# Redesigning a minibinder for an RsiG-like domain

The site on this bacterial RsiG-like domain-containing protein poses a mixed chemical problem. Its helices present hydrophobic side chains beside arginines, while its loops expose polar backbone. A binder has to cover the nonpolar surface without stranding the polar groups that it pulls out of water.

Target sequence: MTETKRRRIDRIQDEDFLVDLAAIPIDELRARRSMCDDLDVELSYYRRMLHGRMDLLAFEMRRRAGEEQQTLLEALPRILSEGGYSAVPGLPERAVPIEVPDIPSPGRRIVDRALDGDFLARLPSMEDDELRDTQAFLSEVEIEVSTQRRIVYSKLDRLQTELTRRYREGLADPGELLNKA

Starting design, a 64-residue helical minibinder: SPSPLALLDQAVEQNIAKAGRLSPKQIFERIEKKYEELLRDNKIPEEERQQMEKLFQYVKANFQ

Predicted starting complex, target first:
Amino acid sequence: MTETKRRRIDRIQDEDFLVDLAAIPIDELRARRSMCDDLDVELSYYRRMLHGRMDLLAFEMRRRAGEEQQTLLEALPRILSEGGYSAVPGLPERAVPIEVPDIPSPGRRIVDRALDGDFLARLPSMEDDELRDTQAFLSEVEIEVSTQRRIVYSKLDRLQTELTRRYREGLADPGELLNKA
Amino acid sequence: SPSPLALLDQAVEQNIAKAGRLSPKQIFERIEKKYEELLRDNKIPEEERQQMEKLFQYVKANFQ
Repeated sequence: MTETKRRRIDRIQDEDFLVDLAAIPIDELRARRSMCDDLDVELSYYRRMLHGRMDLLAFEMRRRAGEEQQTLLEALPRILSEGGYSAVPGLPERAVPIEVPDIPSPGRRIVDRALDGDFLARLPSMEDDELRDTQAFLSEVEIEVSTQRRIVYSKLDRLQTELTRRYREGLADPGELLNKA
Repeated sequence: SPSPLALLDQAVEQNIAKAGRLSPKQIFERIEKKYEELLRDNKIPEEERQQMEKLFQYVKANFQ
């Protein structure tokens, strides 16, 4: 992997990201909270897309086994709107962003490979081995994204708790507790 | 850089995934806009254009 710049997820995973929260200047505390919040929205979007693709692969496998009567295109709305949901225990679902972030990924993040384009066009022509390999790959990426989301959300919760404490104790303006995104 | 088919394919997938938040009409309109933009702004091989048209006709039939 080419490392030209530290990714937000790597910085958030640092052991010292939350060290001594009470001593962090308020502007830095808000910046860290915003970073976690933005990343949680992004990771939630990636999870939905990954689950959608995994469900499409599973549908195509069942179709080839004679277990599905609909064509892929006929089933697509059901699969993508329903199958993209999978609750993570202890984590709320987030709304899918209307605008997808443009990801010019020179570092070739693994999620970019998992969510590359033309999937709907390629899926019907994939060989059986390719279907299984792709399903396994997407499953591995989904596990990593879900793990990252759990970490990010845990840190977001701790940052929000400290901001609330500072407001309650008169150390911050009420406007600093609001999510302005 | 991604091909026009890949960009349309991705737009279809992304917008349909928002069905719980966007109406079918909104989904169609967003995909239609992207489809027309791609056809206008690119030279597209005939086979690829036919695949894009098939995908768009599916969207039109299911989301108006």

All structures and binding effects here are predicted by computation, not measured.

The binder starts with its first helix doing most of the touching, while its third helix rests against target L73, L76 and P77. Each mutant is made from the working design, the best so far, and compared with it.

## Mutant 1: R21E and R30Y

Binder R21, in the loop after helix 1, hydrogen-bonds to the backbone of target V96, and binder R30 in helix 2 only grazes target I98. Replacing them with glutamate and tyrosine is expected to reduce affinity. No reliable pose emerges. Glutamate cannot donate a hydrogen bond as arginine does, which may matter, but the tyrosine could also be responsible.

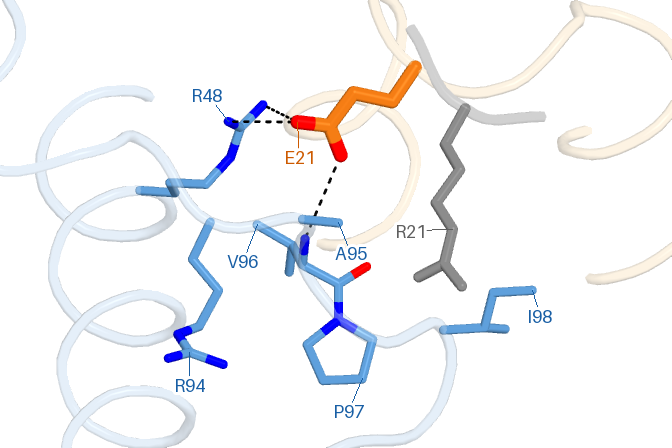
R21E near target R48 and R94 to I98, with the old side chain gray, the new one orange and target residues blue. Dashes in these pictures mark polar contacts in a single prediction; the discussion ignores those that don't recur across predictions.

## Mutant 2: K18L and R21Q

Binder K18, late in helix 1, lies against target I98 and hydrogen-bonds to its backbone. It becomes leucine, while R21, the partner of target V96, becomes glutamine. This mutant is a better predicted binder and becomes the working design.

L18 now contacts target V96. Q21 keeps the hydrogen bond to the V96 backbone and rests on target A95 and V96. Target M49 also exchanges binder E13 for A17 as a contact. A nonpolar side chain beside a neutral hydrogen-bond donor plausibly suits this hydrophobic loop better than long cations do, though neither mutation can be credited alone.

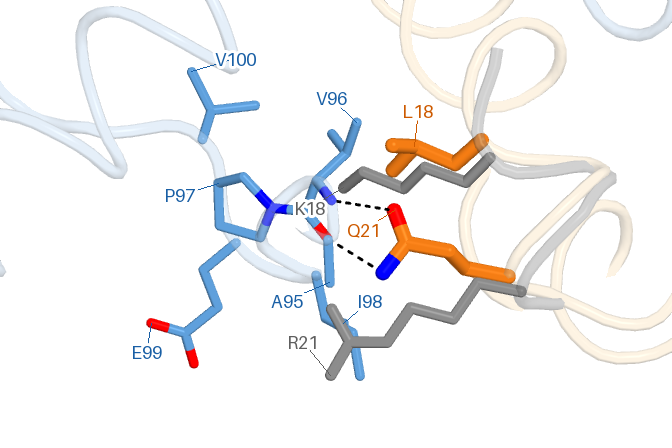
K18L and R21Q beside target A95 to V100.

## Mutant 3: L18A and F63M

Binder L18 covers target V96, and F63, at the end of helix 3, sits against target P77. With alanine and methionine in their places, the predicted effect is negative. The binder's placement is uncertain. Alanine has less reach and methionine lacks a flat ring to lay on proline, so either contact could suffer.

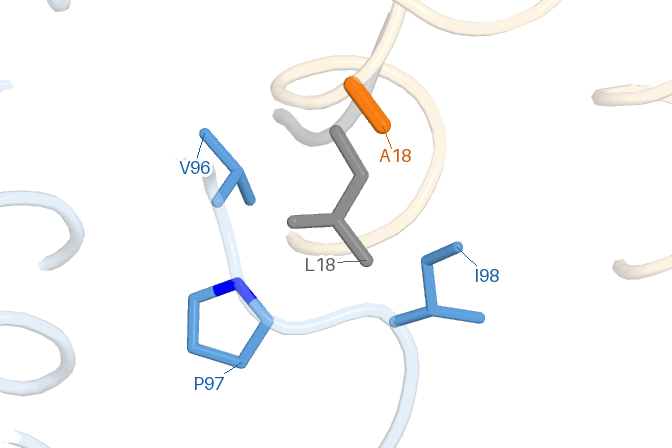
L18A beside target V96, P97 and I98.

## Mutant 4: A17Q and F63I

Glutamine replaces binder A17, which touches target M49 from helix 1, and isoleucine replaces F63, the ring on target P77. The result is expected to be a weaker binder, and it has no dependable pose. Glutamine may be too large or polar beside the methionine, or branched isoleucine may fit the proline poorly.

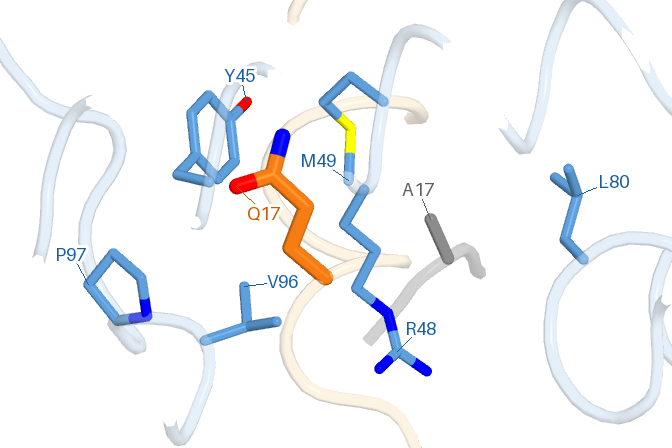
A17Q, laid onto the earlier design's pose, among target Y45, R48, M49, L80, V96 and P97.

## Mutant 5: Q21M and Y58D

Binder Q21 hydrogen-bonds to the target V96 backbone. Y58, in helix 3, lies on target L73 and L76 and hydrogen-bonds to the L73 backbone. Changing them to methionine and aspartate gives a poorer predicted binder. The complex cannot be modelled with confidence, but both mutations remove a donor, and aspartate would also bring a charge toward leucines.

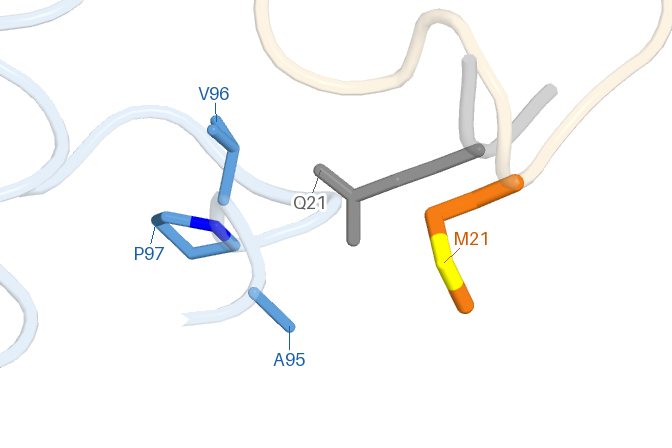
Q21M, laid onto the earlier design's pose, beside target A95, V96 and P97.

## Mutant 6: I16A

Binder I16 reaches from helix 1 to target L76 and L80. Trimming it to alanine is expected to reduce affinity. No trustworthy pose remains, but this mutation comes alone, so the effect belongs to position 16. A methyl group is probably too small to cover the leucines.

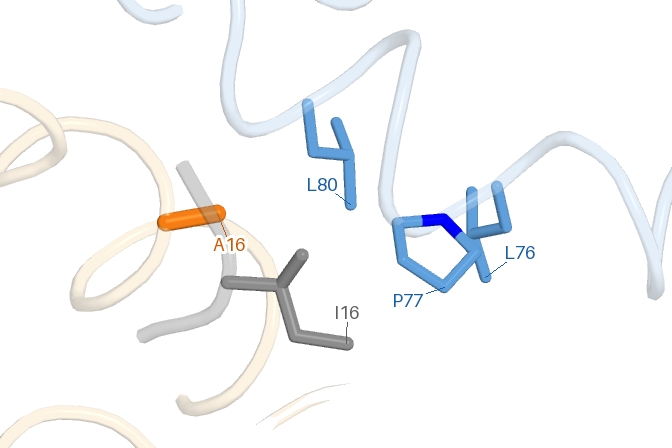
I16A facing target L76, P77 and L80.

## Mutant 7: R30A and F63L

In the working design, binder R30 lies along target I98 and hydrogen-bonds to its backbone, while F63 still meets target P77. They become alanine and leucine. The predicted effect is strongly negative, and the pose is unresolved. Alanine cannot make the arginine's hydrogen bond. Methionine, isoleucine and leucine at 63 have now all appeared in poorer mutants, hinting that the ring matters, although each came with another mutation.

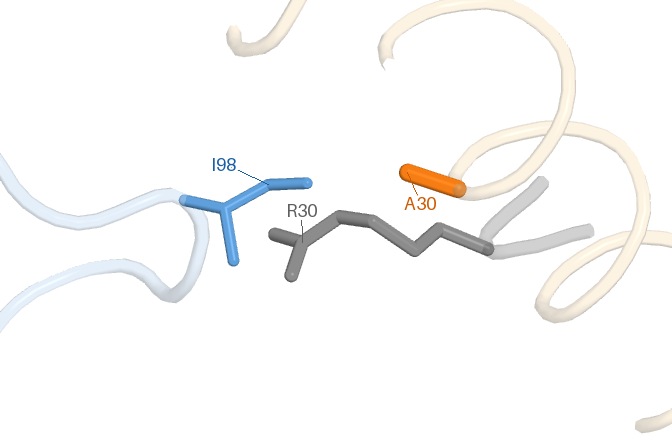
R30A near target I98.

## Mutant 8: E13Q and Q21L

Binder E13, in helix 1, forms a salt bridge with target R53 and touches target L120. It becomes glutamine, and Q21, the donor to the target V96 backbone, becomes leucine. This is expected to be a much weaker binder. Without a credible pose the explanation rests on chemistry: E13Q removes the charge that pairs with R53, and Q21L removes the donor.

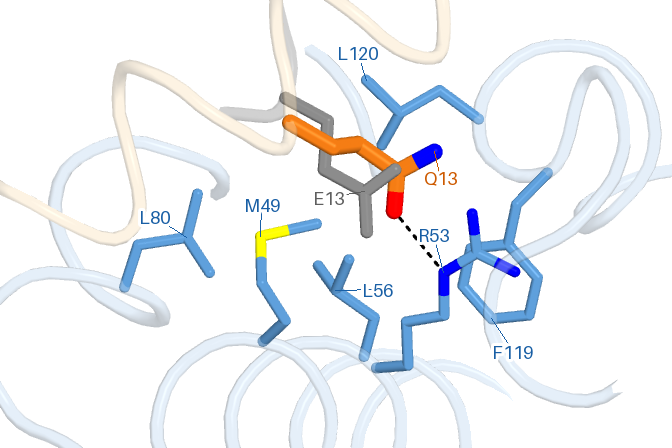
E13Q among target M49, R53, L56, L80, F119 and L120.

## Mutant 9: D9E and E13Q

Binder D9, early in helix 1, hydrogen-bonds to the backbone of target F119, L120 and A121. It is lengthened to glutamate, while E13, the partner of target R53, is neutralized. The pair is expected to reduce affinity, and the docking is uncertain. A misplaced carboxylate at 9, a lost salt bridge at 13, or both could be the cause.

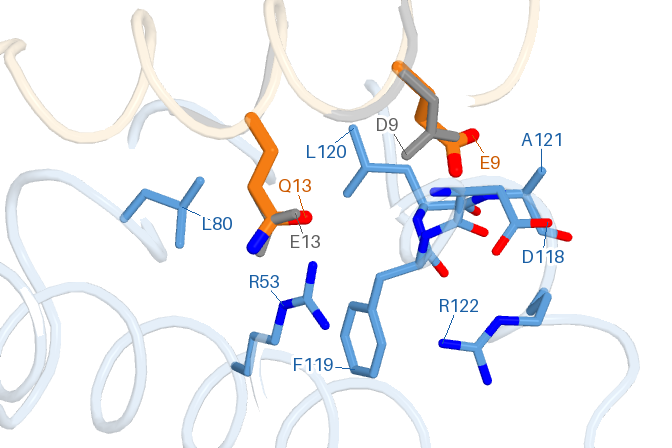
D9E and E13Q, laid onto the earlier design's pose, near target R53, L80 and D118 to R122.

## Mutant 10: Q10W and L18A

Tryptophan replaces binder Q10, which hydrogen-bonds from helix 1 to the target L115 backbone, and alanine replaces L18 on target V96. The mutant is a far poorer predicted binder, with no well-defined pose. The drop is larger than when L18A accompanied F63M, so the bulky indole may add a cost of its own.

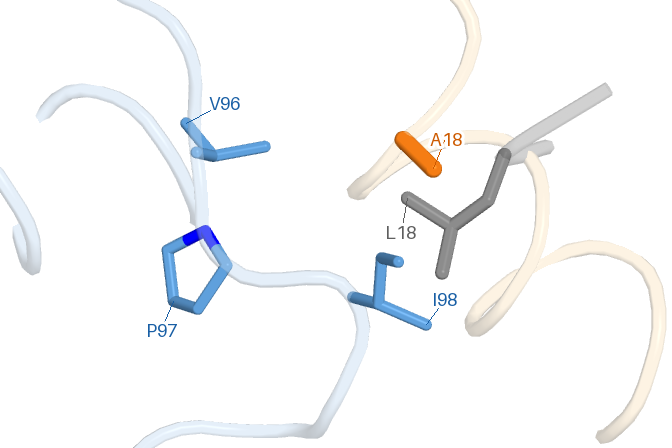
L18A next to target V96, P97 and I98.

## Mutant 11: P24K and Q57E

Neither binder P24 in helix 2 nor Q57 in helix 3 makes lasting contact with the target. Changing them to lysine and glutamate is expected to enhance affinity, and both are carried forward into the working design. The new residues also stay clear of the target, so contacts do not explain the gain. An effect on the binder's own fold is possible.

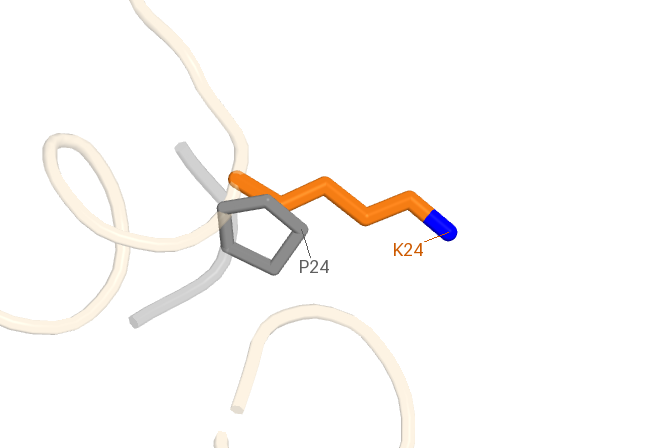
P24K, with no target residue close enough to be drawn.

## Mutant 12: D9E and N42H

Binder D9, hydrogen-bonded to the backbone of target F119 to A121, becomes glutamate. N42, a binder loop residue with no persistent target contact, becomes histidine. The predicted effect is large and negative.

E9 merely brushes target L120 and A121, its hydrogen bonds gone, and H42 remains off the interface. Binder V12 loses target L120 and E13 loses target F119, although Y58 and N62 gain target P77. The extra methylene probably carries the carboxylate out of register with the loop.

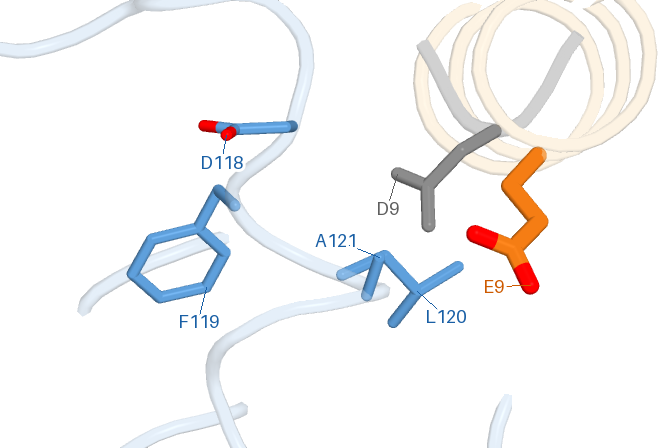
D9E against target D118 to A121.

## Mutant 13: I16A and A61E

Alanine replaces binder I16 on target L76 and L80, and glutamate replaces A61, a helix 3 residue without a regular target partner. This mutant is expected to be a far weaker binder. A16 hardly reaches target L80, and E61 finds no steady contact. Binder A17 and L18 lose target M49, which meets E13 instead, suggesting that helix 1 settles differently.

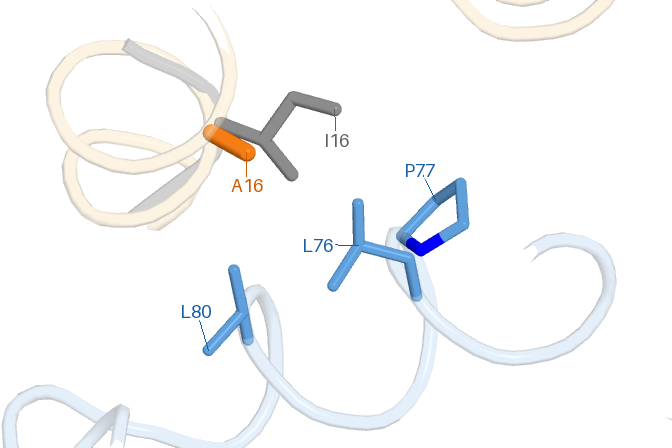
I16A near target L76, P77 and L80.

## Mutant 14: I16A

Binder I16, which spans target L76 and L80, becomes alanine alone, now in the design carrying K24 and E57. The mutation is expected to reduce affinity sharply. A16 retains target L76 but not L80. Binder A17 and L18 again lose target M49, and E13 trades target F119 for M49. A61E is thus not needed for a large drop, and isoleucine's bulk appears to help seat its neighbours.

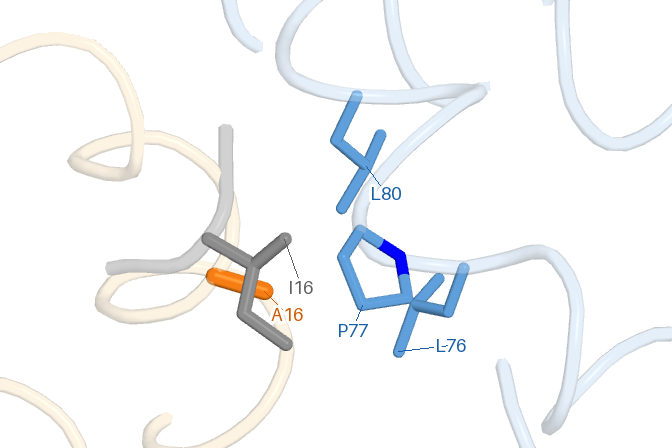
I16A opposite target L76, P77 and L80.

## Mutant 15: A19Q

Binder A19, in the loop just past helix 1, touches target S81. Glutamine here gives a much better predicted binder, which becomes the working design.

The Q19 side chain lies against target P77 and hydrogen-bonds to its backbone, while the Q19 backbone hydrogen-bonds to target R48. Binder E13 also gains target L56, and Q21 gains a hydrogen bond to the target R94 backbone. Glutamine likely helps by reaching a backbone group that alanine cannot satisfy, steadying the binder's loop.

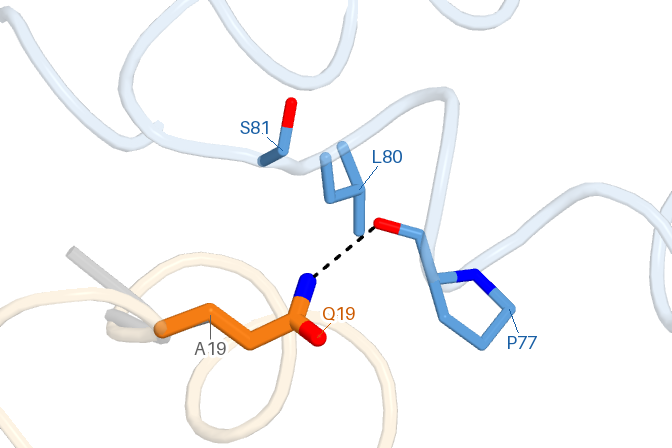
A19Q beside target P77, L80 and S81.

## Mutant 16: D9E and Q19A

Binder D9 now hydrogen-bonds along the backbone of target D118 to A121, and Q19 engages target R48 and P77. With glutamate at 9 and alanine restored at 19, the predicted effect is strongly negative. E9 only rests on target A121, and A19 returns to target S81. Binder A6, Q10 and V12 lose contacts with target D118, L115 and L120, respectively. Both positions give up their hydrogen bonds, so both probably contribute.

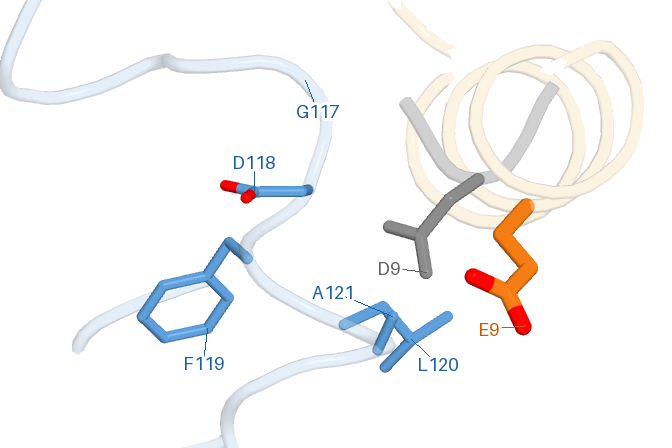
D9E near target G117 to A121.

## Mutant 17: D9E and Q26E

Glutamate replaces both binder D9, on the target D118 to A121 backbone, and Q26, a helix 2 residue with no sustained target contact. The mutant is expected to be a much weaker binder. E9 touches target L120 and A121 but hydrogen-bonds only to A121, and E26 stays uninvolved. Binder V12 and E13 again lose target L120 and F119. D9E is never tested alone, but its recurring loss of hydrogen bonds suggests that the loop fits the shorter acid.

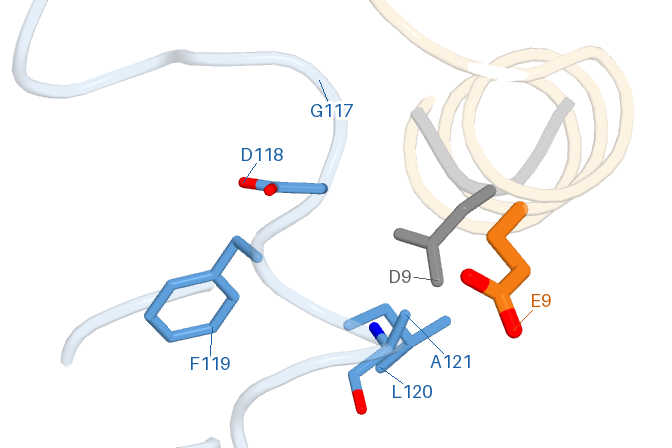
D9E alongside target G117 to A121.

## Mutant 18: N62M

Binder N62, near the end of helix 3, makes only glancing contact with target P77. Methionine in its place is expected to reduce affinity greatly. M62 does settle against target L76 and P77, but the pose shifts. Binder A6 moves from target D118 to G117, Q10 loses its hydrogen bond to target L115, and E13 trades target L56 for M49. The new hydrophobic contact seems to come at the expense of the fit along helix 1.

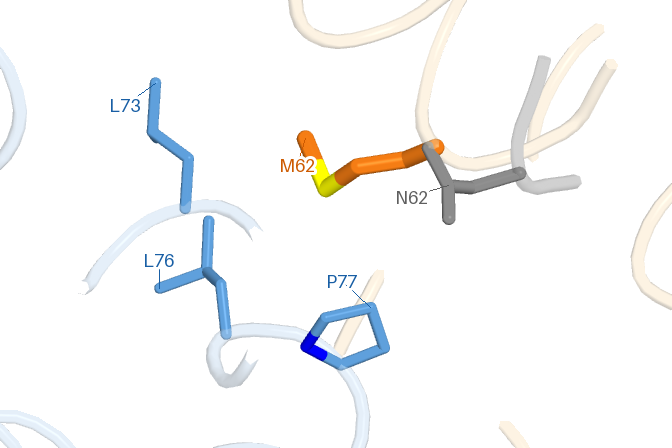
N62M beside target L73, L76 and P77.

## The best design

The best design is mutant 15, which carries K18L, A19Q, R21Q, P24K and Q57E. It is a far better predicted binder than the starting design, and its interface is modelled with confidence.

Its sequence: SPSPLALLDQAVEQNIALQGQLSKKQIFERIEKKYEELLRDNKIPEEERQQMEKLFEYVKANFQ

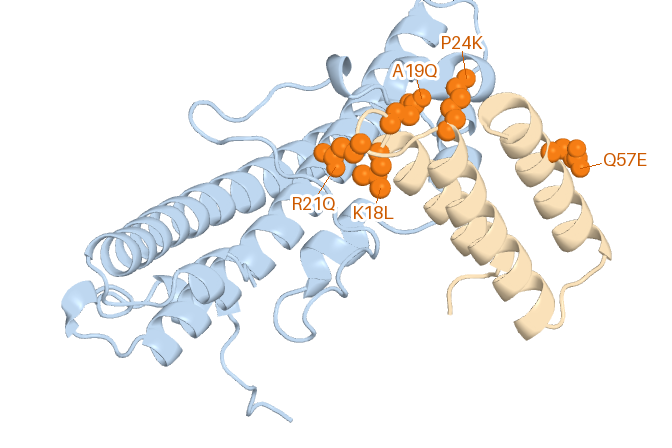
The whole final complex, with the target pale blue, the binder pale orange and the side chains that differ from the start as orange spheres.

## What this target wants from a binder

The predictions favor short aspartate at binder position 9 against the target D118 to A121 backbone, glutamate at 13 opposite target R53, and a bulky hydrophobe such as isoleucine at 16 across target L76 and L80. They favor leucine at 18 on target M49 and V96, glutamine at 19 for the target P77 backbone, and a neutral donor such as glutamine at 21 for the backbone of target R94 and V96. The evidence is cleanest at 16 and 19, which were mutated alone.

Less directly, they favor keeping binder Q10 and R30 as backbone partners, a small A17 beside target M49, and aromatic Y58 and F63 over target L73, L76 and P77. Binder K24 and E57 help as a pair, for reasons the interface does not reveal.

The predictions argue against lengthening the acid at 9, neutralizing 13, shrinking 16 or 18, removing the donor at 19 or 21, and placing methionine at 62, where added hydrophobic contact comes with a disturbed pose.